Mutating a nanobody against a DUF4312 family protein

A glutamine stands out on one helix of the target, a DUF4312 family protein from Bacillaceae, as a polar side chain among leucine, alanine, isoleucine and methionine. Nearby, a stretch of strand mixes hydrophobic and charged residues. All structures and binding outcomes described here came from a structure prediction model, and none was measured.

Target sequence: MNKKITDYIYVHGKGSSKKKAVSQALAKIQSEVMRKYHDHMIIRVEPLDVEISNSEEEKYIEKFLFFFFKREKINVSVELKITVSLFLLELCRENRGGWNV

Starting nanobody (VHH) sequence: QVQLQESGGGLVQPGGSLRLSCAASGLFAAAYTMGWFRQAPGKEREFVAMIPPSGGSTDYADSVKGRFTISRDNGKNTVYLQMDSLKPEDTAVYYCAAASLFLKPGRNPSDYASWGQGTQVTVSS

A model of the two together, with the target as the first chain:
């Protein structure tokens, strides 16, 4: 029987816009779940919800052509809180008190 | 859930090039490993290429390696298949697919949970 749990994971992203920063962060969900649960038998992960838990913007001025031209640029950093549903393989069905632990 | 729509197919001469696009929608579209498959008439759907969310560690079928390039733009939630040096054997319906989350998908279609409707690529004189 599969064990279903709910957890929160946090992923970070950067980009030239909030949309790009969020998209980059979302691309890290799988690796972060695998890192956090690397000692488990994971059958399935379902991301259920996303919240922006922190967002920072940095505006700066690029200068070129000996300071004749200036352009304003934006760096966006975000932290996302992802609600995930995990389906884990239940390993205790056949064992009494754990095998070799 | 992710929904997928392919575009960019068409008729091309041997040696030509095409770029397929796959628009992915859904809140978590950027989180999925994405793949391209193809199905020629009378054949089973076969693996073409795969790209993880990070964009690294891509995989290609031996028959297309060196000629096709998979890429993604997570800002646009779009996956691309650049097809160069096209051959008549590349004629097929090309499908975009999104893997089940958490597992490294292999080359088997069963590793992929969501599919587009497909786009026809015809390589002919």
């Amino acid at each position: 029987m599969n064990k279903k749990i709910t957890d929160y994971i946090y992923v970070h992203g950067k980009g030239s816009s909030k949309k790009k920063a969020v998209s980059q962060a979302l691309a890290k969900i799988q690796s972060e779940v695998m890192r956090k649960y690397h000692d488990h038998m994971i059958i399935r992960v379902e991301p259920l919800d996303v919240e922006i838990s922190n967002s920072e913007e940095e505006k700066y001025i690029e200068k070129f052509l000996f300071f004749f031209f200036k352009r304003e640029k934006i760096n966006v950093s975000v932290e996302l809180k992802i609600t995930v549903s995990l389906f884990l393989l239940e390993l205790c069905r056949e064992n009494r008190g754990g095998w070799n632990v | 859930q992710v929904q997928l729509q392919e575009s960019g197919g068409g008729l091309v001469q041997p040696g030509g090039s095409l770029r397929l696009s796959c628009a992915a929608s859904g809140l978590f579209a950027a989180a999925y490993t994405m793949g391209w498959f193809r199905q020629a008439p009378g054949k089973e759907r076969e693996f073409v290429a795969m790209i993880p969310p990070s964009g690294g560690s891509t995989d290609y079928a031996d028959s297309v390696k060196g000629r096709f390039t998979i890429s993604r733009d997570n800002g646009k939630n779009t996956v691309y298949l650049q097809m160069d040096s096209l051959k008549p054997e590349d004629t097929a319906v090309y499908y975009c697919a999104a893997a089940s989350l958490f597992l490294k998908p292999g080359r088997n279609p069963s590793d992929y949970a969501s599919w587009g409707q497909g786009t026809q690529v015809t390589v002919s004189s």

Each trial mutated the reference, meaning the best binder so far, and residues are numbered sequentially along each chain. The first reference was the starting nanobody, which could not be placed on the target with confidence.

Trial 1 made Pro53Ile in CDR2, and the nanobody was predicted to bind more weakly. Isoleucine adds bulk and releases the backbone restraint of proline, but neither version had a reliable pose, so contacts could not explain the loss.

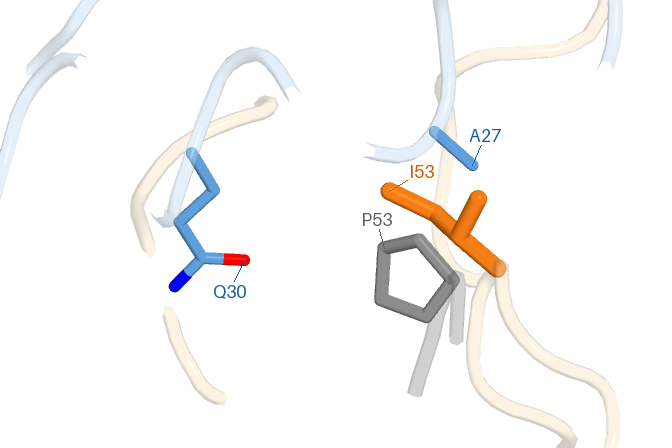
Pro53Ile beside target Ala27 and Gln30, with the old side chain in gray, the new one in orange and target residues in blue. These views use one predicted model apiece and draw its polar contacts as dashes; some don't hold up in repeat predictions, and the text doesn't count them.

Trial 2 spread Tyr32Trp/Pro53Trp/Phe102Tyr over the three CDRs, and predicted binding weakened. Larger aromatic side chains offer more surface to bury, yet the binder still found no definite position.

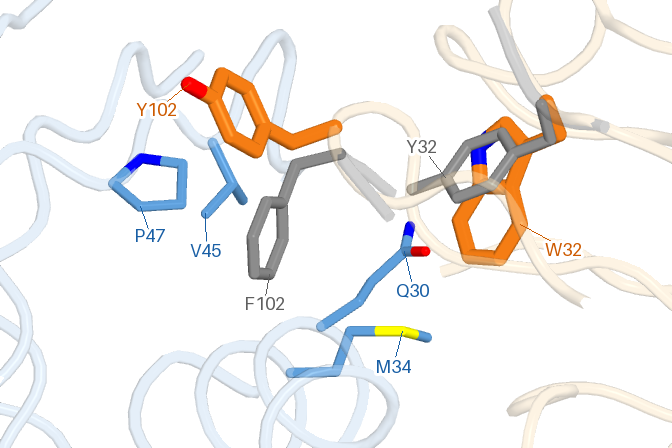
Phe102Tyr and Tyr32Trp, with the old binder laid onto the new pose, near target Gln30, Met34, Val45 and Pro47.

In trial 3, Phe28Tyr/Leu101Asn/Phe102Tyr also gave weaker predicted binding. All three mutations added polarity to hydrophobic positions in CDR1 and CDR3. The placement stayed uncertain, and I could not assign the loss to any one of them.

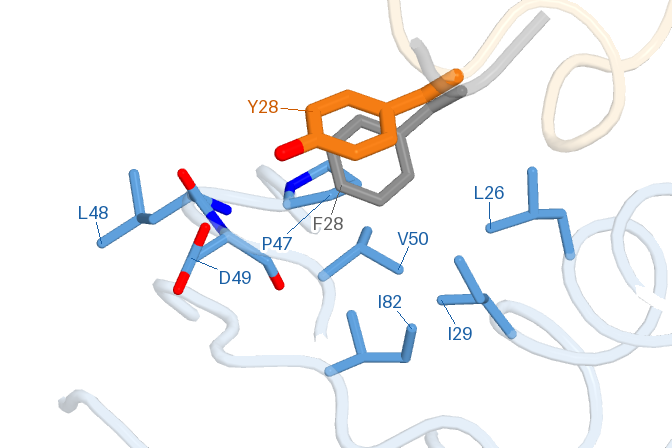
Phe28Tyr with target Leu26, Ile29, Pro47, Leu48, Asp49, Val50 and Ile82.

Leu101Phe, in trial 4, left predicted binding essentially unchanged. Exchanging one hydrophobic CDR3 side chain for another did not settle the pose, and the starting nanobody remained the reference.

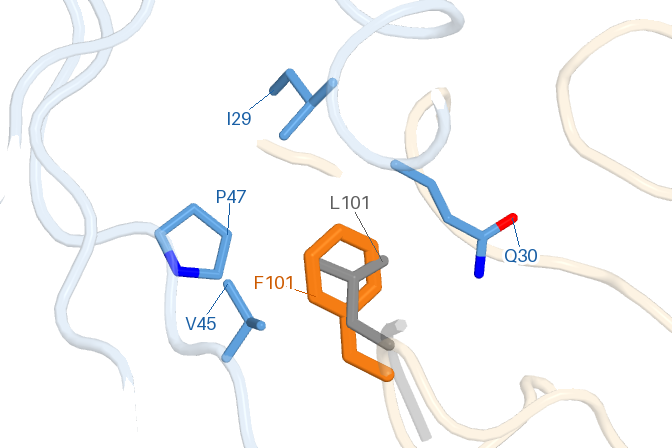
Leu101Phe with target Ile29, Gln30, Val45 and Pro47.

Trial 5 put Ser100Ala/Phe102Val/Ala113Asp into CDR3, and the modelled interface improved. There was now a credible pose, although the new residues made little contact: Ala100 grazed target Val45, Val102 grazed target Gln30, and Asp113 had no consistent partner. Valine is smaller than phenylalanine and favors an extended backbone, which may have helped the loop approach the target strand, but the mutations were not tested separately. All three were carried forward.

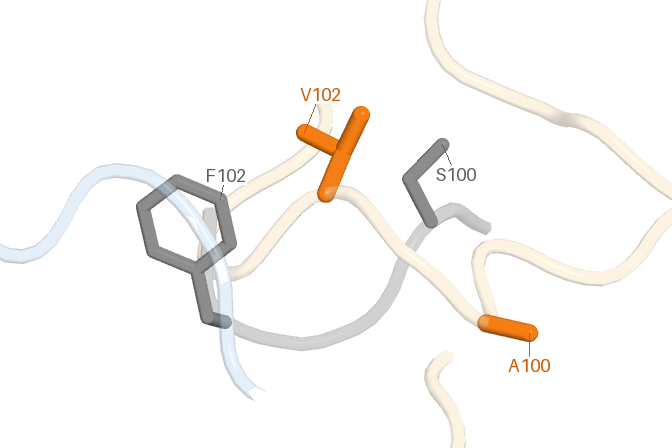
Phe102Val and Ser100Ala, with the old binder laid onto the new pose and no target residue close enough to draw.

With Leu27Arg/Asn108Arg in trial 6, the nanobody was predicted to bind more tightly. In CDR1, Leu27 had rested against target Val50, whereas Arg27 formed a salt bridge with target Asp49 and a hydrogen bond to the backbone of target Leu48. A long, positively charged donor suits a strand that offers both a carboxylate and a backbone carbonyl. Elsewhere, binder Pro53 gained packing against target Gln30, while binder Phe28 lost touch with target Ile29. Position 108 in CDR3 made no lasting contact before or after, so Arg27 seemed the likelier cause, though it was not isolated. Both mutations entered the reference.

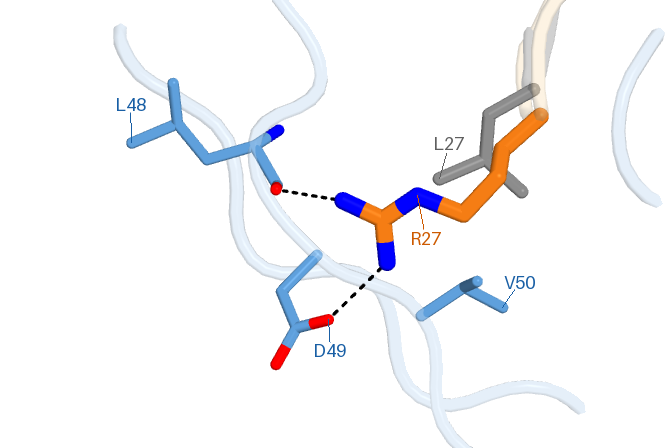
Leu27Arg with target Leu48, Asp49 and Val50.

Trial 7 combined Phe28Leu/Asp113His, and the modelled interface deteriorated sharply. In the reference, binder Phe28 lay against Leu26 of the target helix and Pro47, Leu48, Asp49 and Val50 of its strand. Binder Asp113 had by now formed a salt bridge with target Arg44. The mutant could not be placed reliably, perhaps because it lacked the broad ring, the negative charge or both.

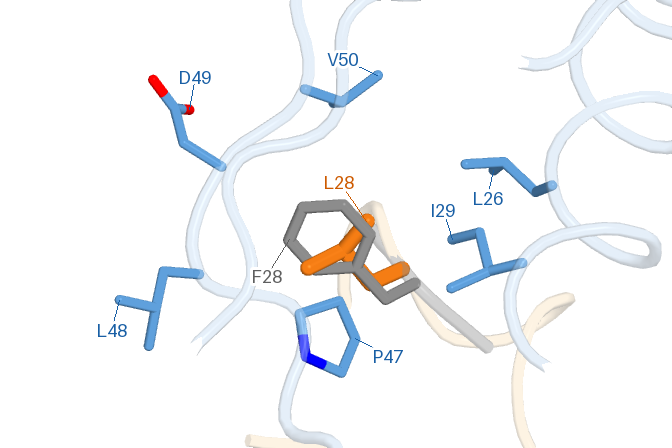
Phe28Leu with target Leu26, Ile29, Pro47, Leu48, Asp49 and Val50.

The Phe28Ile/Thr33Leu/Pro53Gln mutant of trial 8 was predicted to bind much more weakly. Besides removing the same ring, it enlarged CDR1 Thr33, which had lightly touched target Gln30, and replaced the compact proline that had sat against target Ala27 and Gln30. No dependable pose remained to show which change mattered most.

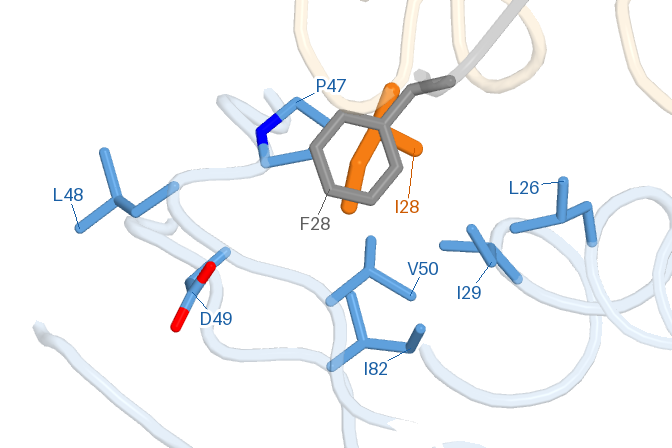
Phe28Ile with target Leu26, Ile29, Pro47, Leu48, Asp49, Val50 and Ile82.

Trial 9 introduced Phe28Trp/Ser54Lys, and the modelled interface deteriorated. Trp28 kept most of the phenylalanine's partners and reached target Ile29 and Ile82, but lost target Leu48, as did the hydrogen bond from binder Arg27. In CDR2, Ser54 had only brushed target Ala27, while Lys54 lay against target Lys28. The larger ring may have displaced its neighbor, or the two lysines may have repelled each other. Reaching more of the target did not make a better design.

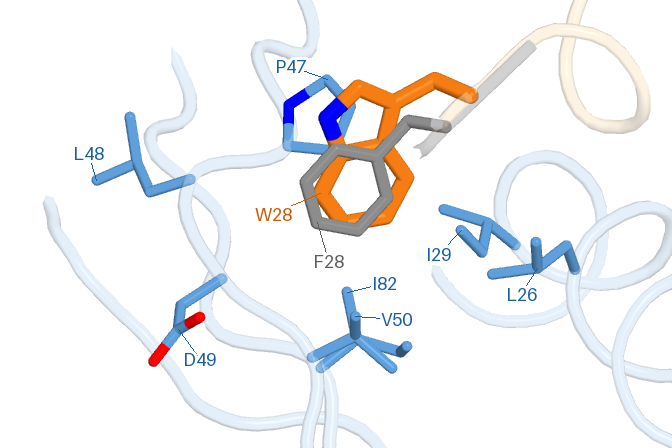
Phe28Trp with target Leu26, Ile29, Pro47, Leu48, Asp49, Val50 and Ile82.

Trial 10 made Gly106Leu in CDR3, and the nanobody was predicted to bind much more tightly. Neither the glycine nor the leucine kept any contact with the target, and the gains appeared elsewhere: binder Val102 packed against target Ile42 and Ile43, and binder Thr33 formed a hydrogen bond to target Gln30. Glycine allows many backbone conformations, so my inference is that leucine held the loop in a shape that fitted the strand. This mutant became the reference.

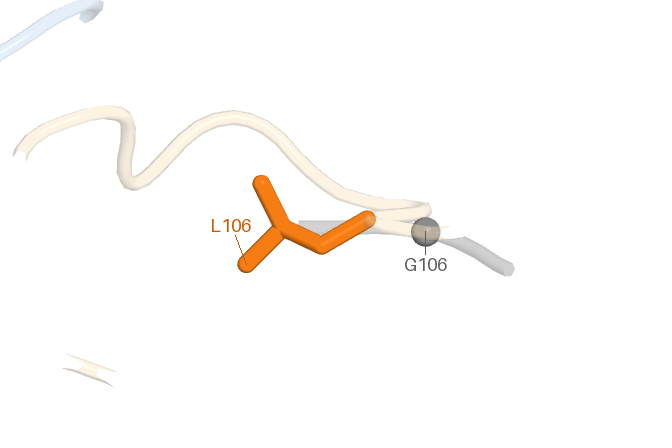
Gly106Leu, with no target residue close enough to draw.

In trial 11, Arg27Lys/Ala31Asn in CDR1 made the modelled interface deteriorate severely. Binder Arg27 had held target Leu48 and Asp49, and binder Ala31 had made a backbone hydrogen bond to target Gln30, but the mutant had no trustworthy pose. Lysine keeps the charge without the forked donor group of arginine, and asparagine needs more room than alanine. Either could have been responsible.

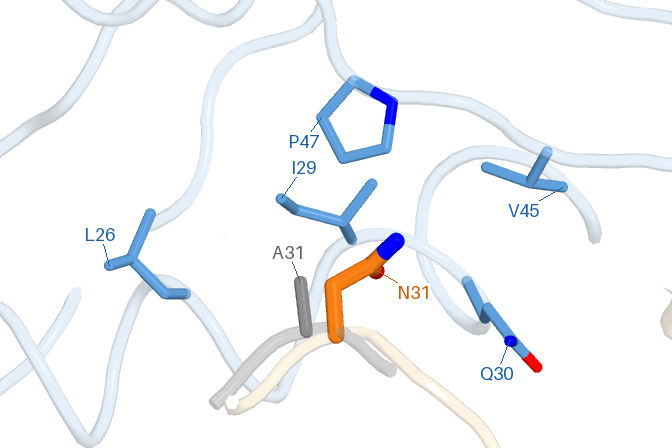
Ala31Asn with target Leu26, Ile29, Gln30, Val45 and Pro47.

Pro53Met/Ala100Lys, in trial 12, gave far weaker predicted binding. Binder Ala100 had shared a main-chain hydrogen bond with target Val45, and binder Pro53 had fitted against the target helix. With two long side chains in their place, the pose became uncertain. Lysine may have crowded the backbone pairing or been repelled by target Arg44, though its effect could not be separated from the loss of proline.

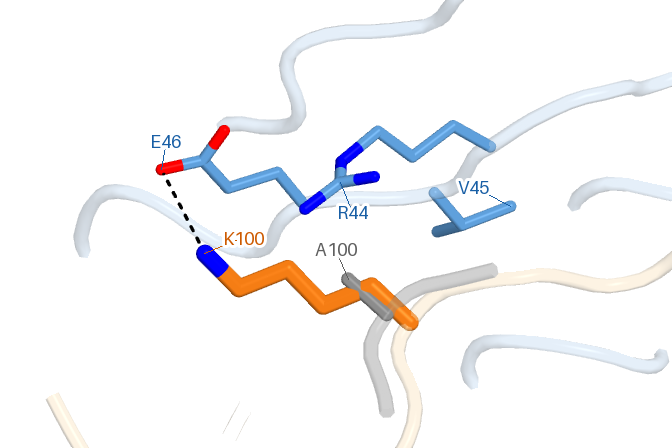
Ala100Lys with target Arg44, Val45 and Glu46.

Trial 13 tested Pro53Gly/Leu101Gly/Leu103Gln, and the modelled interface deteriorated greatly. Gly53 made a backbone hydrogen bond to target Gln30 but gave up the proline's packing. Binder Leu101 had lain against target Ile43, whereas Gly101 only skimmed that residue and target Arg44. Gln103 kept the leucine's contact with target Met41 and added target Ile43. CDR1 also shifted, its Ala30 moving from target Ser23 to Leu26 and its Ala31 meeting target Ile29. The new contacts probably could not make up for lost hydrophobic surface and two looser loops.

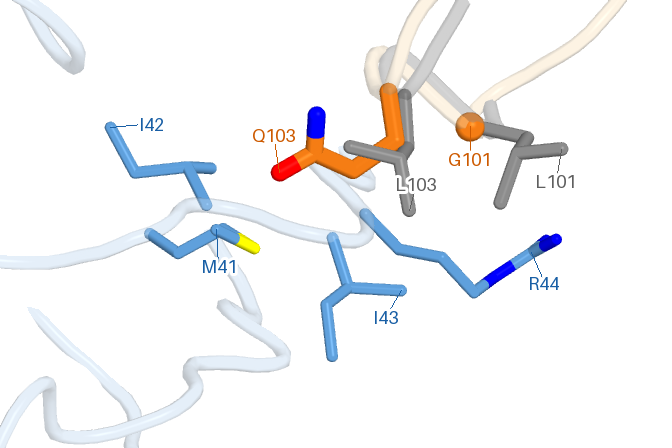
Leu103Gln and Leu101Gly with target Met41, Ile42, Ile43 and Arg44.

With Phe28Ser alone in trial 14, the nanobody was predicted to bind far more weakly. Where the ring had spanned helix and strand, the small polar serine scarcely reached target Leu26. Binder Arg27 lost its salt bridge to target Asp49, binder Thr33 its hydrogen bond to target Gln30, and binder Ala30 its contact with target Ser23. Arg27 gained a hydrogen bond to the backbone of target Pro47 and Ala30 leaned on target Leu26, without repairing the damage. This trial isolated position 28 and suggested that its ring positioned much of CDR1.

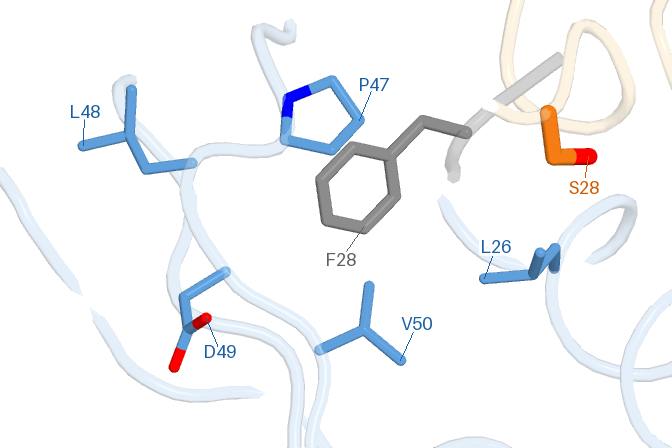
Phe28Ser with target Leu26, Pro47, Leu48, Asp49 and Val50.

Trial 15 made Ala31Gln, and the modelled interface deteriorated steeply. The alanine's hydrogen bond to target Gln30 used backbone atoms that glutamine also has, yet the binder no longer docked convincingly. The likely reason was a lack of room for a longer polar side chain, which would also fit the asparagine in trial 11.

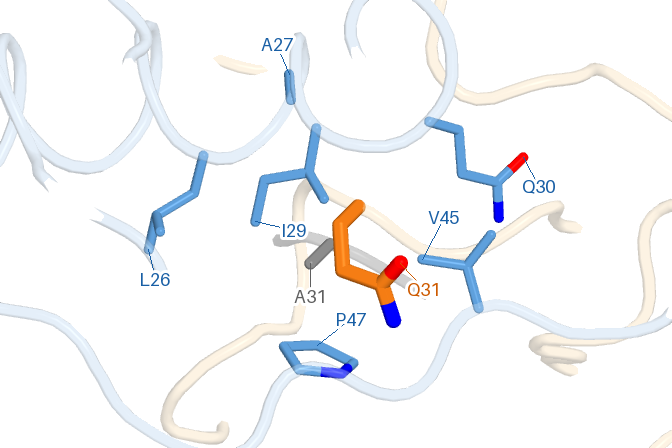
Ala31Gln with target Leu26, Ala27, Ile29, Gln30, Val45 and Pro47.

In trial 16, Val102His/Asp113Gln led to much weaker predicted binding. Binder Val102 had nestled among target Gln30, Met34, Ile42, Ile43 and Val45, pairing its backbone with that of Ile43. His102 retained only the contact with target Gln30. Gln113 still touched target Arg44 but could not form a salt bridge, and binder Tyr32 lost its hydrogen bond to target Glu46 and its packing against target Pro47. A polar ring in a mostly hydrophobic niche and a missing charge were both plausible causes.

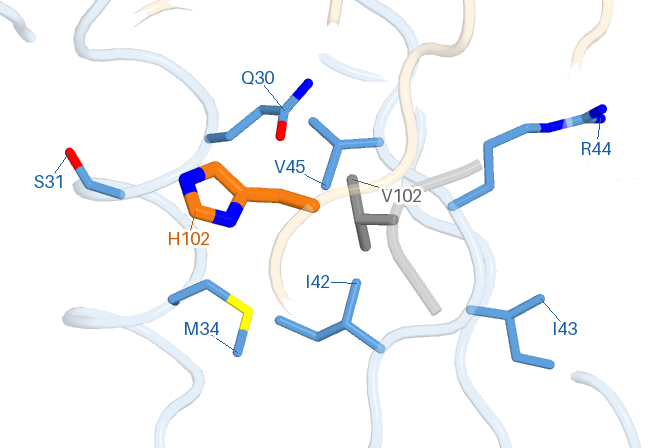
Val102His with target Gln30, Ser31, Met34, Ile42, Ile43, Arg44 and Val45.

Trial 17 paired Phe28Val/Leu103Tyr, and the modelled interface deteriorated. Of the ring's partners, Val28 kept only target Pro47 and Val50. Binder Arg27 moved its hydrogen bond from the backbone of target Leu48 to that of Val50, where it also packed, and binder Ala30 met target Leu26. Tyr103 kept target Met41 and added packing and a main-chain hydrogen bond with target Ile43. Those gains may have softened the loss of the ring, but the tyrosine was never tried alone.

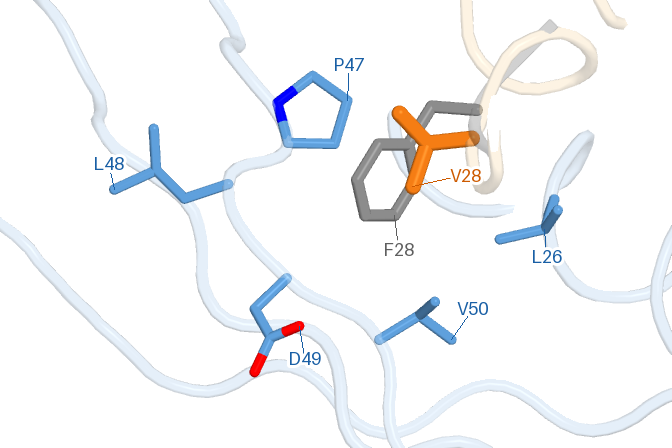
Phe28Val with target Leu26, Pro47, Leu48, Asp49 and Val50.

The best design overall came from trial 10 and carried Leu27Arg/Ser100Ala/Phe102Val/Gly106Leu/Asn108Arg/Ala113Asp. It had a confidently modelled interface and was predicted to bind much more tightly than the starting nanobody.

Final sequence: QVQLQESGGGLVQPGGSLRLSCAASGRFAAAYTMGWFRQAPGKEREFVAMIPPSGGSTDYADSVKGRFTISRDNGKNTVYLQMDSLKPEDTAVYYCAAAALVLKPLRRPSDYDSWGQGTQVTVSS

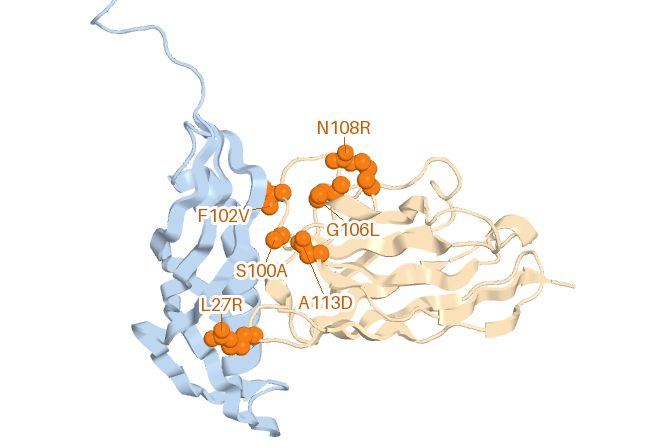
The whole final complex, with the target in pale blue, the binder in pale orange and the side chains that differ from the start as orange spheres.

The predictions favored a binder that gripped the target's helix and strand together. In CDR1, that meant phenylalanine at 28 to span the two, arginine at 27 for target Asp49 and the Leu48 backbone, and tyrosine at 32 for target Glu46 and Pro47. Around target Gln30 they favored the compact binder residues Ala31, Thr33 and Pro53, while binder Ala30 and framework Asn74 met target Ser23 further along the helix.

In CDR3, they favored small nonpolar residues at 100 and 102, whose backbones paired with target Val45 and Ile43. Leucines at 101 and 103 covered target Ile43 and Met41, and aspartate at 113 matched target Arg44. Leucine was strongly preferred to glycine at 106, even without a steady contact of its own.

The clearest things to avoid were a small polar residue at binder position 28 and a long polar one at 31. Evidence mostly from combined mutations also argued against other replacements for the binder's Phe28 or Pro53, glycine at 101, bulky polar residues at 100 or 102, and loss of the negative charge at 113.